The target was a DUF2442 domain-containing protein from Coriobacteriia, or possibly one domain of it: MKWVCGLKILSVEPTEKGTLVMKWSDDSMRVFDPMPRLKGDFMDRLRDPGYFKKVRITEFGDAVEWPGGQDFAPESLYENSVLLSAAE

The starting design was a helical minibinder of 93 residues: SEEERKMRAEAAKLKKEMQTLIKNAEKAMAAAKRLGMPDHPERIQSNYNKLTQGVTFVETNPLSPESAAGLKEVIAASKKVLAKMDKIFAAAQ

In silico complex, binder last:
């Protein structure tokens, strides 16, 4: 059932450059840059490096979120991320 | 069969739950607009789309244990996102 069994995020690592390195359940590693998408005071909180690093995967693995309630949709995280080349 | 009847009853129950959450998601997104919060949590739009697709799915396909589990997960995630939005909106007022 392809629509009911969506991709899951297995790990997320915030980087010092303000990006997210994610491993997804399709075995892809992807880098997502949230900074161009921040569009208001609520989301601008993510520009603070100390706050940015508090990211965690949501309970069902469908998204990432921060303690103040900021999140990104799974479609944004996947479709707007760059696939990393496989490391040998 | 009894398995088919159970699955049809569960599909009807899940459909009702999803329809309620669809209405609540629409209200939450409308509230975000009224409060001038264009950067409200993105996850609600994603869950709204999944809930809408889930209703169409149960209307056009037999429910299986696998699809029921997936729908229950979307329902649970949607409830959490809506609760989060309620807290964010209360703090903004």
């Amino acid at each position: 059932m392809k629509w009911v069994c969506g991709l899951k995020i297995l790990s997320v690592e915030p980087t010092e450059k303000g990006t997210l390195v994610m491993k997804w359940s399709d075995d892809s590693m992807r880098v997502f840059d949230p900074m161009p998408r921040l569009k208001g005071d609520f989301m601008d909180r993510l520009r603070d490096p100390g706050y940015f690093k508090k990211v965690r995967i949501t309970e069902f693995g469908d998204a990432v979120e921060w303690p103040g309630g900021q999140d990104f949709a799974p479609e944004s995280l996947y479709e707007n991320s760059v696939l990393l080349s496989a490391a040998e | 069969s009894e398995e088919e009847r159970k699955m049809r009853a569960e599909a009807a129950k899940l459909k009702k739950e999803m329809q309620t959450l669809i209405k609540n998601a629409e209200k939450a997104m409308a509230a975000a607009k009224r409060l001038g919060m264009p950067d409200h949590p993105e996850r609600i739009q994603s869950n709204y789309n999944k809930l809408t697709q889930g209703v169409t799915f149960v209307e056009t396909n037999p429910l299986s244990p696998e699809s029921a589990a997936g729908l229950k997960e979307v329902i649970a995630a949607s409830k959490k996102v809506l609760a989060k939005m309620d807290k964010i909106f209360a703090a903004a007022q």

The site lay mostly on target loops, with some help from helices. It offered aromatic surfaces at Trp3, Phe42 and Phe60, along with the acidic side chains of Glu59, Asp62, Glu65, Asp71 and Glu75. The binder faced it with its second and third helices.

All structures and binding effects here were computed, and only experiments could confirm them. Each design was made from the best one so far, the incumbent, and compared with it. Replacements were always in the binder.

## Design 1: positions 39, 47 and 73

Asparagine in place of Asp39, histidine in place of Asn47 and glycine in place of Glu73 greatly reduced predicted affinity. Binder Asp39 had hydrogen-bonded to the backbone of target Phe42 and Met43, Glu73 had formed a salt bridge with target Lys8, and Asn47 had only grazed target Asp62. The variant could not be placed reliably on the target, and no single replacement could be blamed.

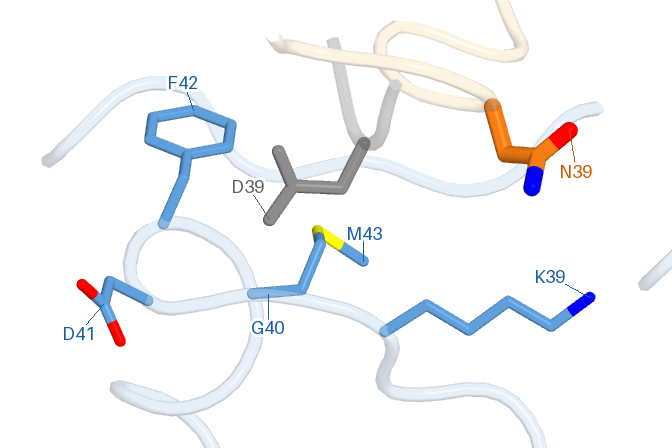
Asparagine (orange) in place of Asp39 (gray), laid onto the earlier pose beside target Lys39, Gly40, Asp41, Phe42 and Met43 (blue). The close-ups each come from a single predicted structure, whose polar contacts are dashed; the text goes by what most predictions agree on, which may be fewer bonds.

## Design 2: position 53

With arginine in place of Gln53, the predicted strength of binding grew. On helix 2, glutamine had scarcely reached target Trp3, whereas arginine rested against it. Its longer chain and flat, positively charged end suit an aromatic ring, which may explain the gain. This design became the incumbent.

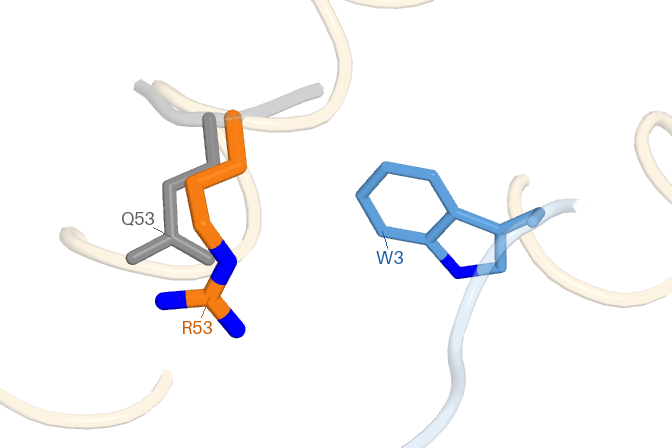
Arginine in place of Gln53, with target Trp3.

## Design 3: positions 71, 73 and 80

Alanine in place of Leu71, leucine in place of Glu73 and arginine in place of Lys80 severely compromised modelled affinity. Along helix 3, Ala71 still met target Trp3, and Arg80 kept the salt bridge to target Glu59. Leu73 gave up target Lys8 and Phe60 for Val4. Binder Arg53 also left target Trp3, so the damage may have spread beyond the replaced residues.

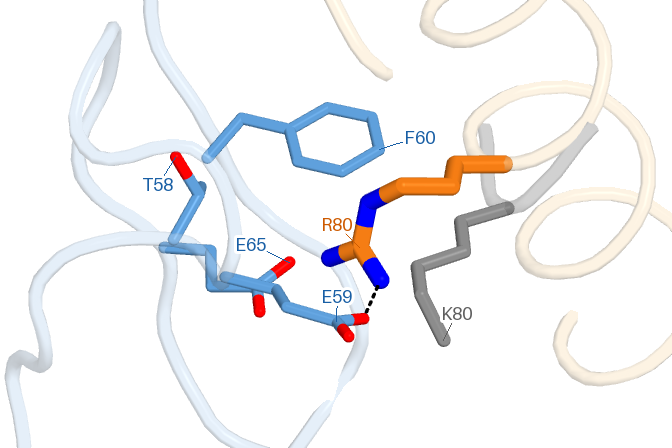
Arginine in place of Lys80, with target Thr58, Glu59, Phe60 and Glu65.

## Design 4: position 66

The binder received lysine in place of Glu66, and computed affinity decreased relative to the incumbent. Neither side chain at this helix 3 position held a steady contact with the target. However, binder Arg53 and Phe57 both left target Trp3 while binder Lys50 moved against it, suggesting that the charge reversal acted indirectly.

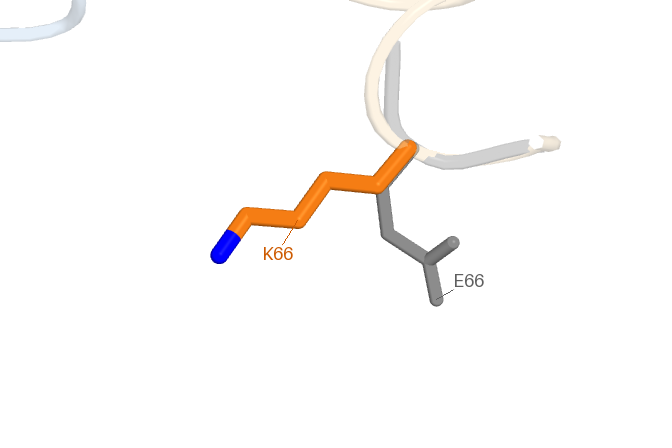
Lysine in place of Glu66, with the old binder laid onto the new pose and no target residue near enough to draw.

## Design 5: position 39

Proline in place of Asp39 sent predicted binding downward. Aspartate, on helix 2, had hydrogen-bonded to the backbone of target Gly40, Phe42 and Met43. Proline's side chain cannot form such bonds, and it made no lasting contact at all. A new contact between binder His40 and target Met43 apparently did not compensate.

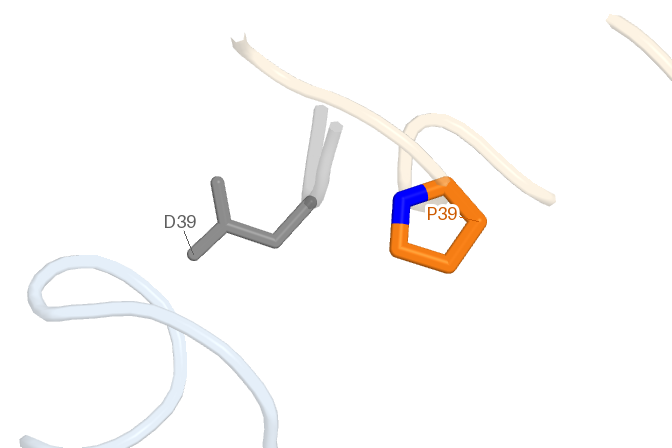
Proline in place of Asp39, with the old binder laid onto the new pose and no target residue within drawing range.

## Design 6: position 37

Relative to the incumbent, the design with phenylalanine in place of Met37 was predicted to bind better. This loop position had lacked a steady partner, and the new ring settled against target Phe42. Binder Arg43 also gained a salt bridge to target Asp71, and Arg53 a hydrogen bond to the backbone of target Val4, although binder Glu42 lost its bonds to target Ala73 and Ser76. Either the ring or the wider adjustment could have helped. Phe37 joined Arg53 in the incumbent.

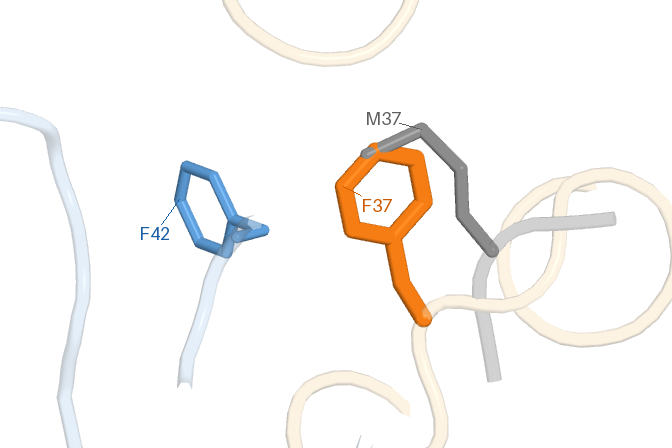
Phenylalanine in place of Met37, with target Phe42.

## Design 7: position 57

Lysine in place of Phe57 sharply reduced predicted affinity. From helix 2, phenylalanine had covered target Met1, Lys2 and Trp3, and lysine held none of them. Binder Arg53 and Leu71 lost target Trp3 as well. The ring probably supported a whole cluster of contacts in a way that a flexible, charged chain could not.

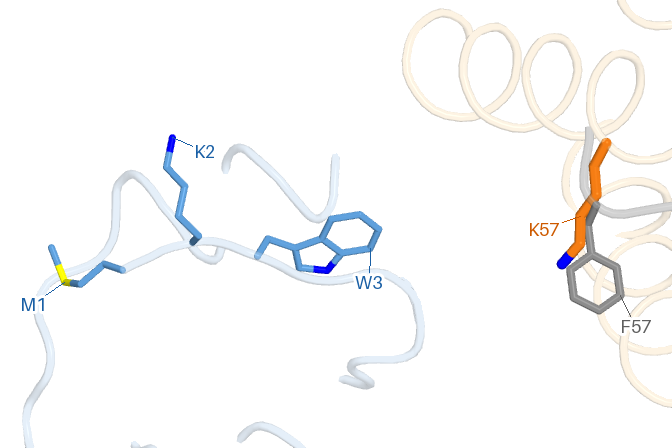
Lysine in place of Phe57, with target Met1, Lys2 and Trp3.

## Design 8: position 67

With aspartate in place of Ser67, the modelled strength of binding persisted at about the same level. Serine, on helix 3, had only brushed target Trp3, while aspartate lay against it and hydrogen-bonded to its backbone. Elsewhere, binder Asp39 lost target Met43 and binder His40 lost target Phe42, perhaps offsetting the new bond. The incumbent stayed.

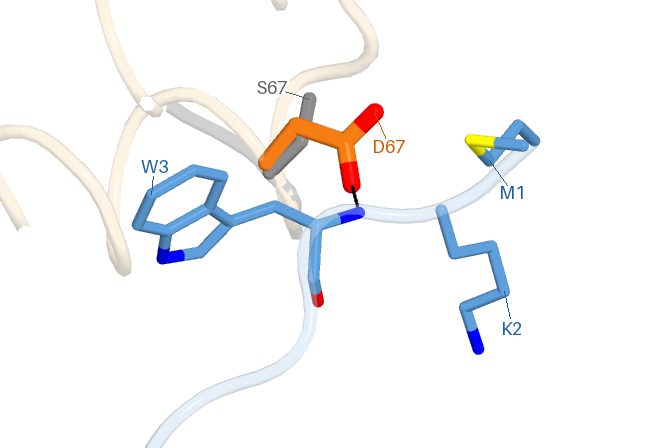
Aspartate in place of Ser67, with target Met1, Lys2 and Trp3.

## Design 9: positions 39, 47 and 67

Asparagine in place of Asp39, glutamine in place of Asn47 and aspartate in place of Ser67 left expected affinity essentially unchanged. Binder Asn39 kept the contact with target Met43, Gln47 remained at the fringe of target Asp62, and Asp67 again bonded to the backbone of target Trp3. A negative charge at position 39 therefore seemed dispensable in this setting. The combination was not adopted.

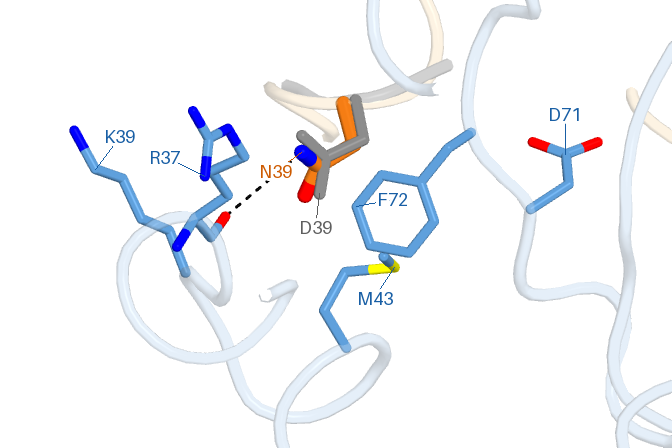
Asparagine in place of Asp39, with target Arg37, Lys39, Met43, Asp71 and Phe72.

## Design 10: position 47

The binder carried glutamine in place of Asn47 as its only change, and predicted affinity roughly matched the incumbent's. Both amides merely skimmed target Asp62 from helix 2, so the extra length appeared to buy nothing. Asn47 was retained.

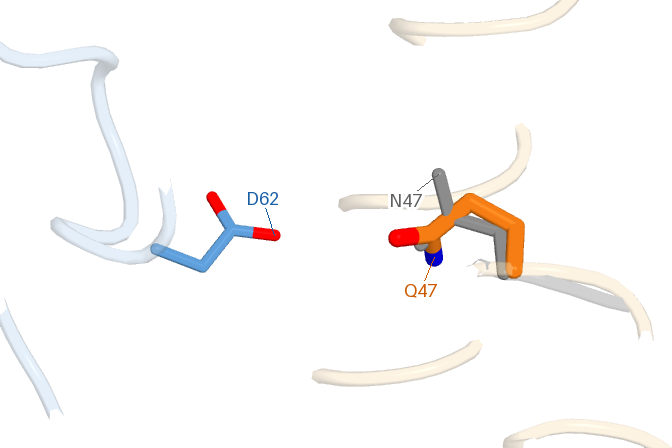
Glutamine in place of Asn47, with target Asp62.

## Design 11: position 71

Valine in place of Leu71 moved computed binding downward. Valine still touched target Trp3, but binder Phe57 lost target Met1 and Lys2, and Arg53 lost its bond to the backbone of target Val4. Leucine's reach may have held the target's N-terminal segment where those partners could engage it. That would also fit the earlier design containing Ala71, although other replacements accompanied it.

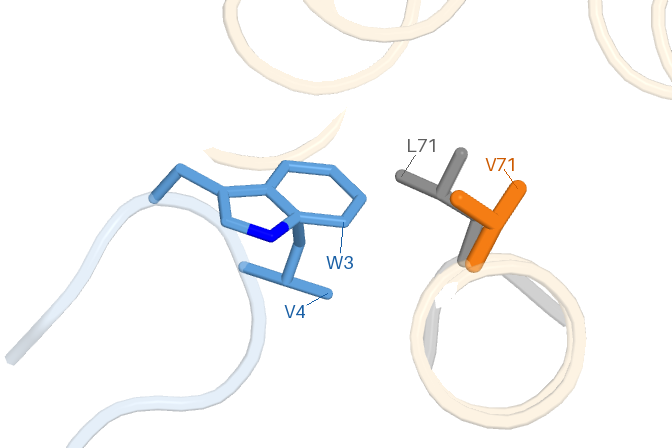
Valine in place of Leu71, with target Trp3 and Val4.

## Design 12: positions 41, 67 and 73

Relative to the incumbent, a design with tyrosine in place of Pro41, aspartate in place of Ser67 and lysine in place of Glu73 was expected to bind better. Binder Pro41 had no steady contact by this stage, and tyrosine made none either. Asp67 formed its backbone bond to target Trp3, while Lys73 surrendered the salt bridge to target Lys8 and most of the contact with target Phe60.

Helix 2 engaged more fully: Asp39 reached target Phe72, His40 bonded to the backbone of target Gly69, and Ser46 met target Pro74. Asp67 alone had been neutral and the other two were never isolated, so the credit belonged to the set. All three entered the incumbent.

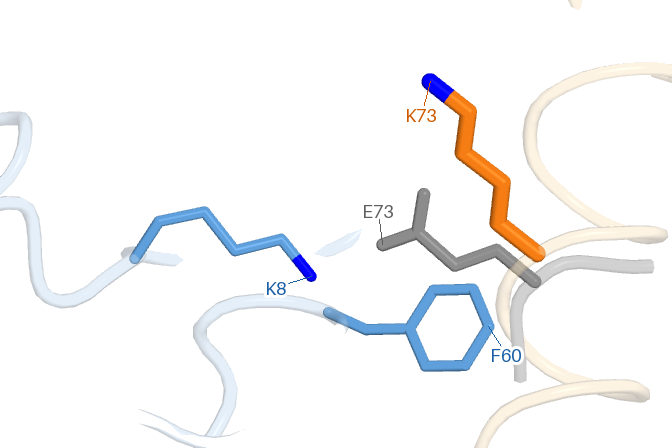
Lysine in place of Glu73, with target Lys8 and Phe60.

## Design 13: position 46

Alanine in place of Ser46 greatly reduced modelled affinity. Serine, on helix 2, had sat against target Pro74 and hydrogen-bonded to target Glu75. With alanine, no dependable arrangement of the complex emerged. Because the replacement removed only a hydroxyl group, the loss of that hydrogen bond was the likeliest cause.

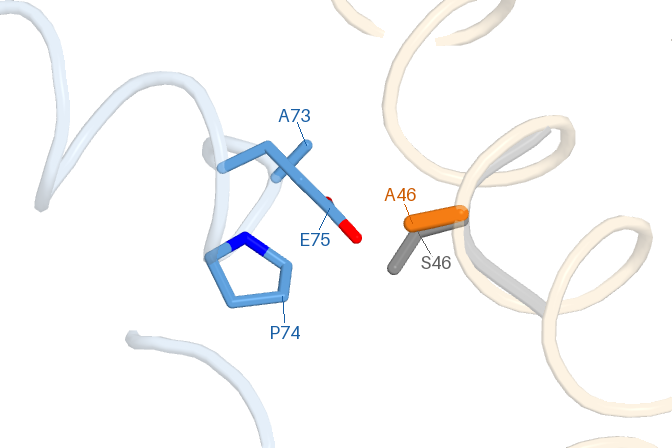
Alanine in place of Ser46, laid onto the earlier pose beside target Ala73, Pro74 and Glu75.

## Design 14: position 43

With histidine in place of Arg43, the predicted strength of binding held about steady. Arginine, on helix 2, had formed salt bridges with target Asp62 and Asp71. Histidine instead hydrogen-bonded to target Asp71 and rested against it and Ala73. A polar ring apparently served as well as the salt bridges, but without a gain the incumbent kept Arg43.

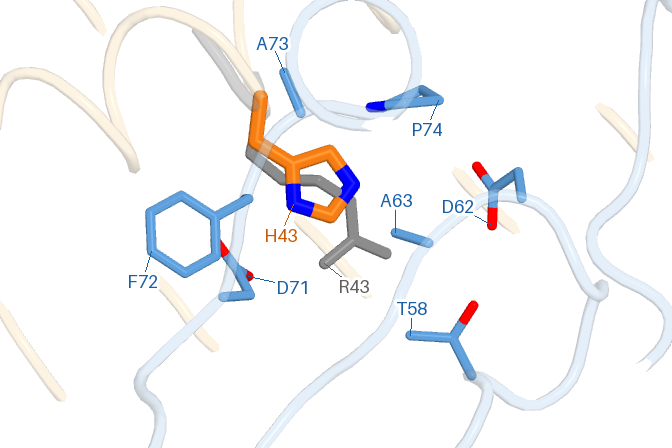
Histidine in place of Arg43, with target Thr58, Asp62, Ala63, Asp71, Phe72, Ala73 and Pro74.

## Design 15: position 37

Leucine in place of Phe37 badly compromised computed affinity. Leucine failed to maintain the loop's contact with target Phe42, and binder Ile88 lost that ring too. Hydrophobic character alone was evidently insufficient here, and the size of the drop may have reflected the combined loss around target Phe42.

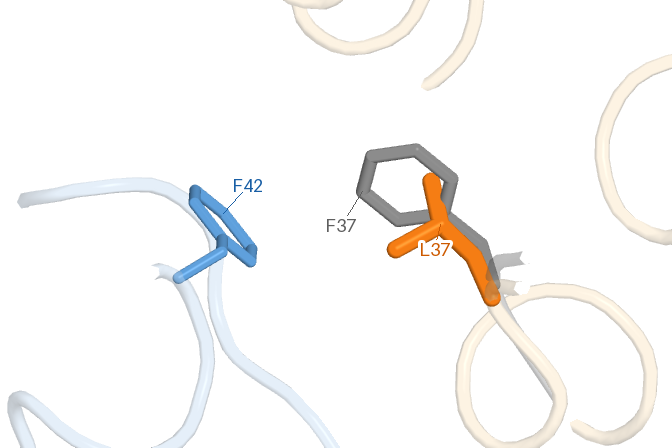
Leucine in place of Phe37, with target Phe42.

## Design 16: positions 42, 67 and 71

The binder took tyrosine in place of Glu42, tyrosine in place of Asp67 and valine in place of Leu71, and predicted affinity fell far below the incumbent's. Binder Glu42 had only grazed target Ala73 and Ser76, whereas Asp67 and Leu71 had both engaged target Trp3. The new complex was too uncertain to interpret. Val71 had been unfavorable alone and probably contributed, but the effects of the tyrosines could not be separated.

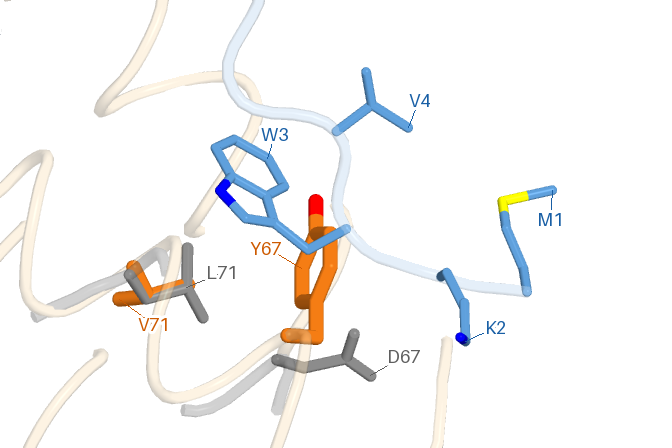
Tyrosine in place of Asp67 and valine in place of Leu71, laid onto the earlier pose beside target Met1, Lys2, Trp3 and Val4.

## Design 17: position 39

With leucine in place of Asp39, the direction of predicted binding was downward. Leucine touched target Met43 and Phe72 just as aspartate had. The losses lay nearby: binder Phe37 left target Phe42, His40 lost its bond to target Gly69, and Arg43 left target Ala63. Given the proline and asparagine designs, a small polar residue seemed best able to keep this region seated.

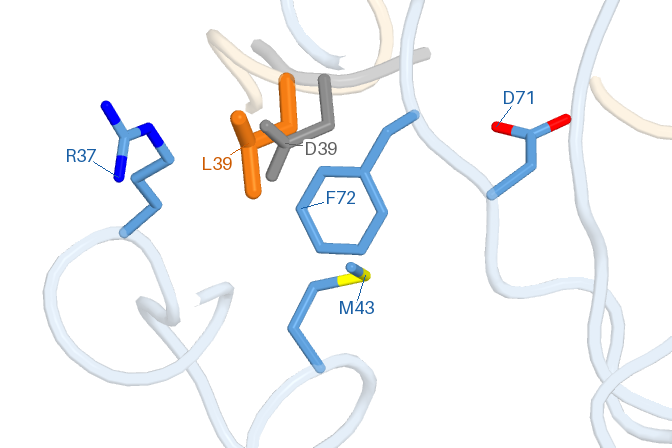
Leucine in place of Asp39, with target Arg37, Met43, Asp71 and Phe72.

## Design 18: positions 40, 50 and 88

Relative to the incumbent, the design with lysine in place of His40, leucine in place of Lys50 and leucine in place of Ile88 was predicted to bind far worse. Binder His40 and Ile88, from different helices, had both engaged target Phe42 and Gly69, while Lys50 had lightly touched target Trp3, Cys5 and Asp62. Disruption around target Phe42 was plausible, but the variant yielded no trustworthy bound structure to show it.

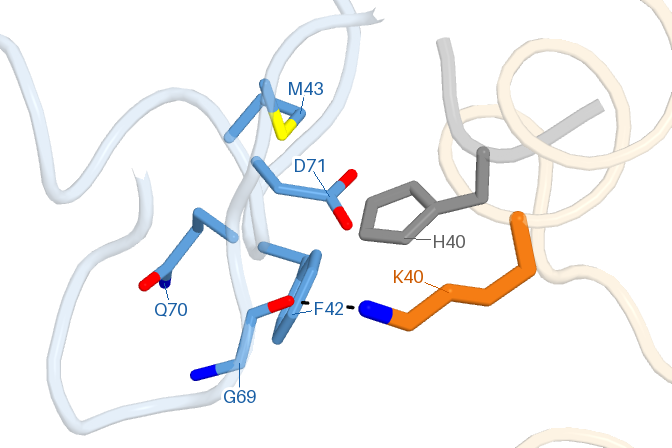
Lysine in place of His40, with target Phe42, Met43, Gly69, Gln70 and Asp71.

## Design 19: position 37

Valine in place of Phe37 was about neutral with respect to predicted affinity. Valine hardly reached target Phe42, and binder His40 exchanged its contacts with target Phe42 and Gly69 for a hydrogen bond to target Asp71. Binder Lys87 gained a bond to the backbone of target Pro67. Unlike in the Leu37 design, binder Ile88 stayed on target Phe42, though it left Gly69. These adjustments may have made up for the missing ring. The incumbent kept Phe37.

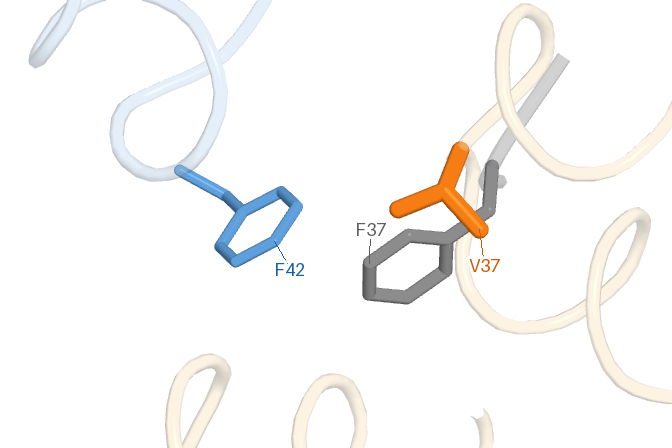
Valine in place of Phe37, with target Phe42.

## The resulting binder

Design 12 was the best overall and was predicted to bind far better than the start. It carried Phe37, Tyr41, Arg53, Asp67 and Lys73 as its replacements.

Its sequence was: SEEERKMRAEAAKLKKEMQTLIKNAEKAMAAAKRLGFPDHYERIQSNYNKLTRGVTFVETNPLSPEDAAGLKKVIAASKKVLAKMDKIFAAAQ

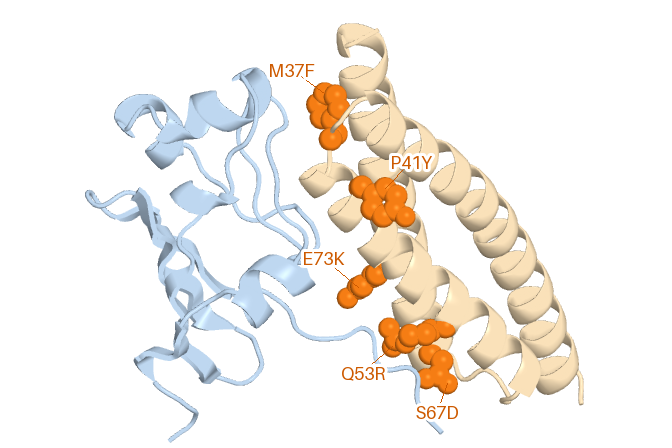
The whole final complex, with the target pale blue, the binder pale orange and the side chains that differ from the start as orange spheres.

The predictions favored a binder that surrounded target Trp3, using an aromatic ring at position 57, leucine at 71 and arginine at 53. Binder Val74 and Asp67 joined that cluster, although Asp67 brought no gain alone. Around target Phe42, the favored arrangement used binder Phe37, His40 and Ile88, with valine tolerated at 37 and a small polar residue preferred at 39.

Toward the target's acidic residues, the predictions favored polar partners: serine at binder position 46 for target Glu75, and arginine or histidine at 43 for target Asp71. Binder Lys80 and Lys84 supplied further salt bridges, and Ala76 and Ala77 lay against target Phe60, but none of these was tested alone.

The replacements to avoid, according to the predictions, were above all lysine at 57, alanine at 46 and leucine at 37, followed by valine at 71, proline or leucine at 39, and lysine at 66. Several of these left their own contacts unchanged while other residues lost theirs, so the favored side chains appeared to be those that also kept their neighbors against target Trp3 and Phe42.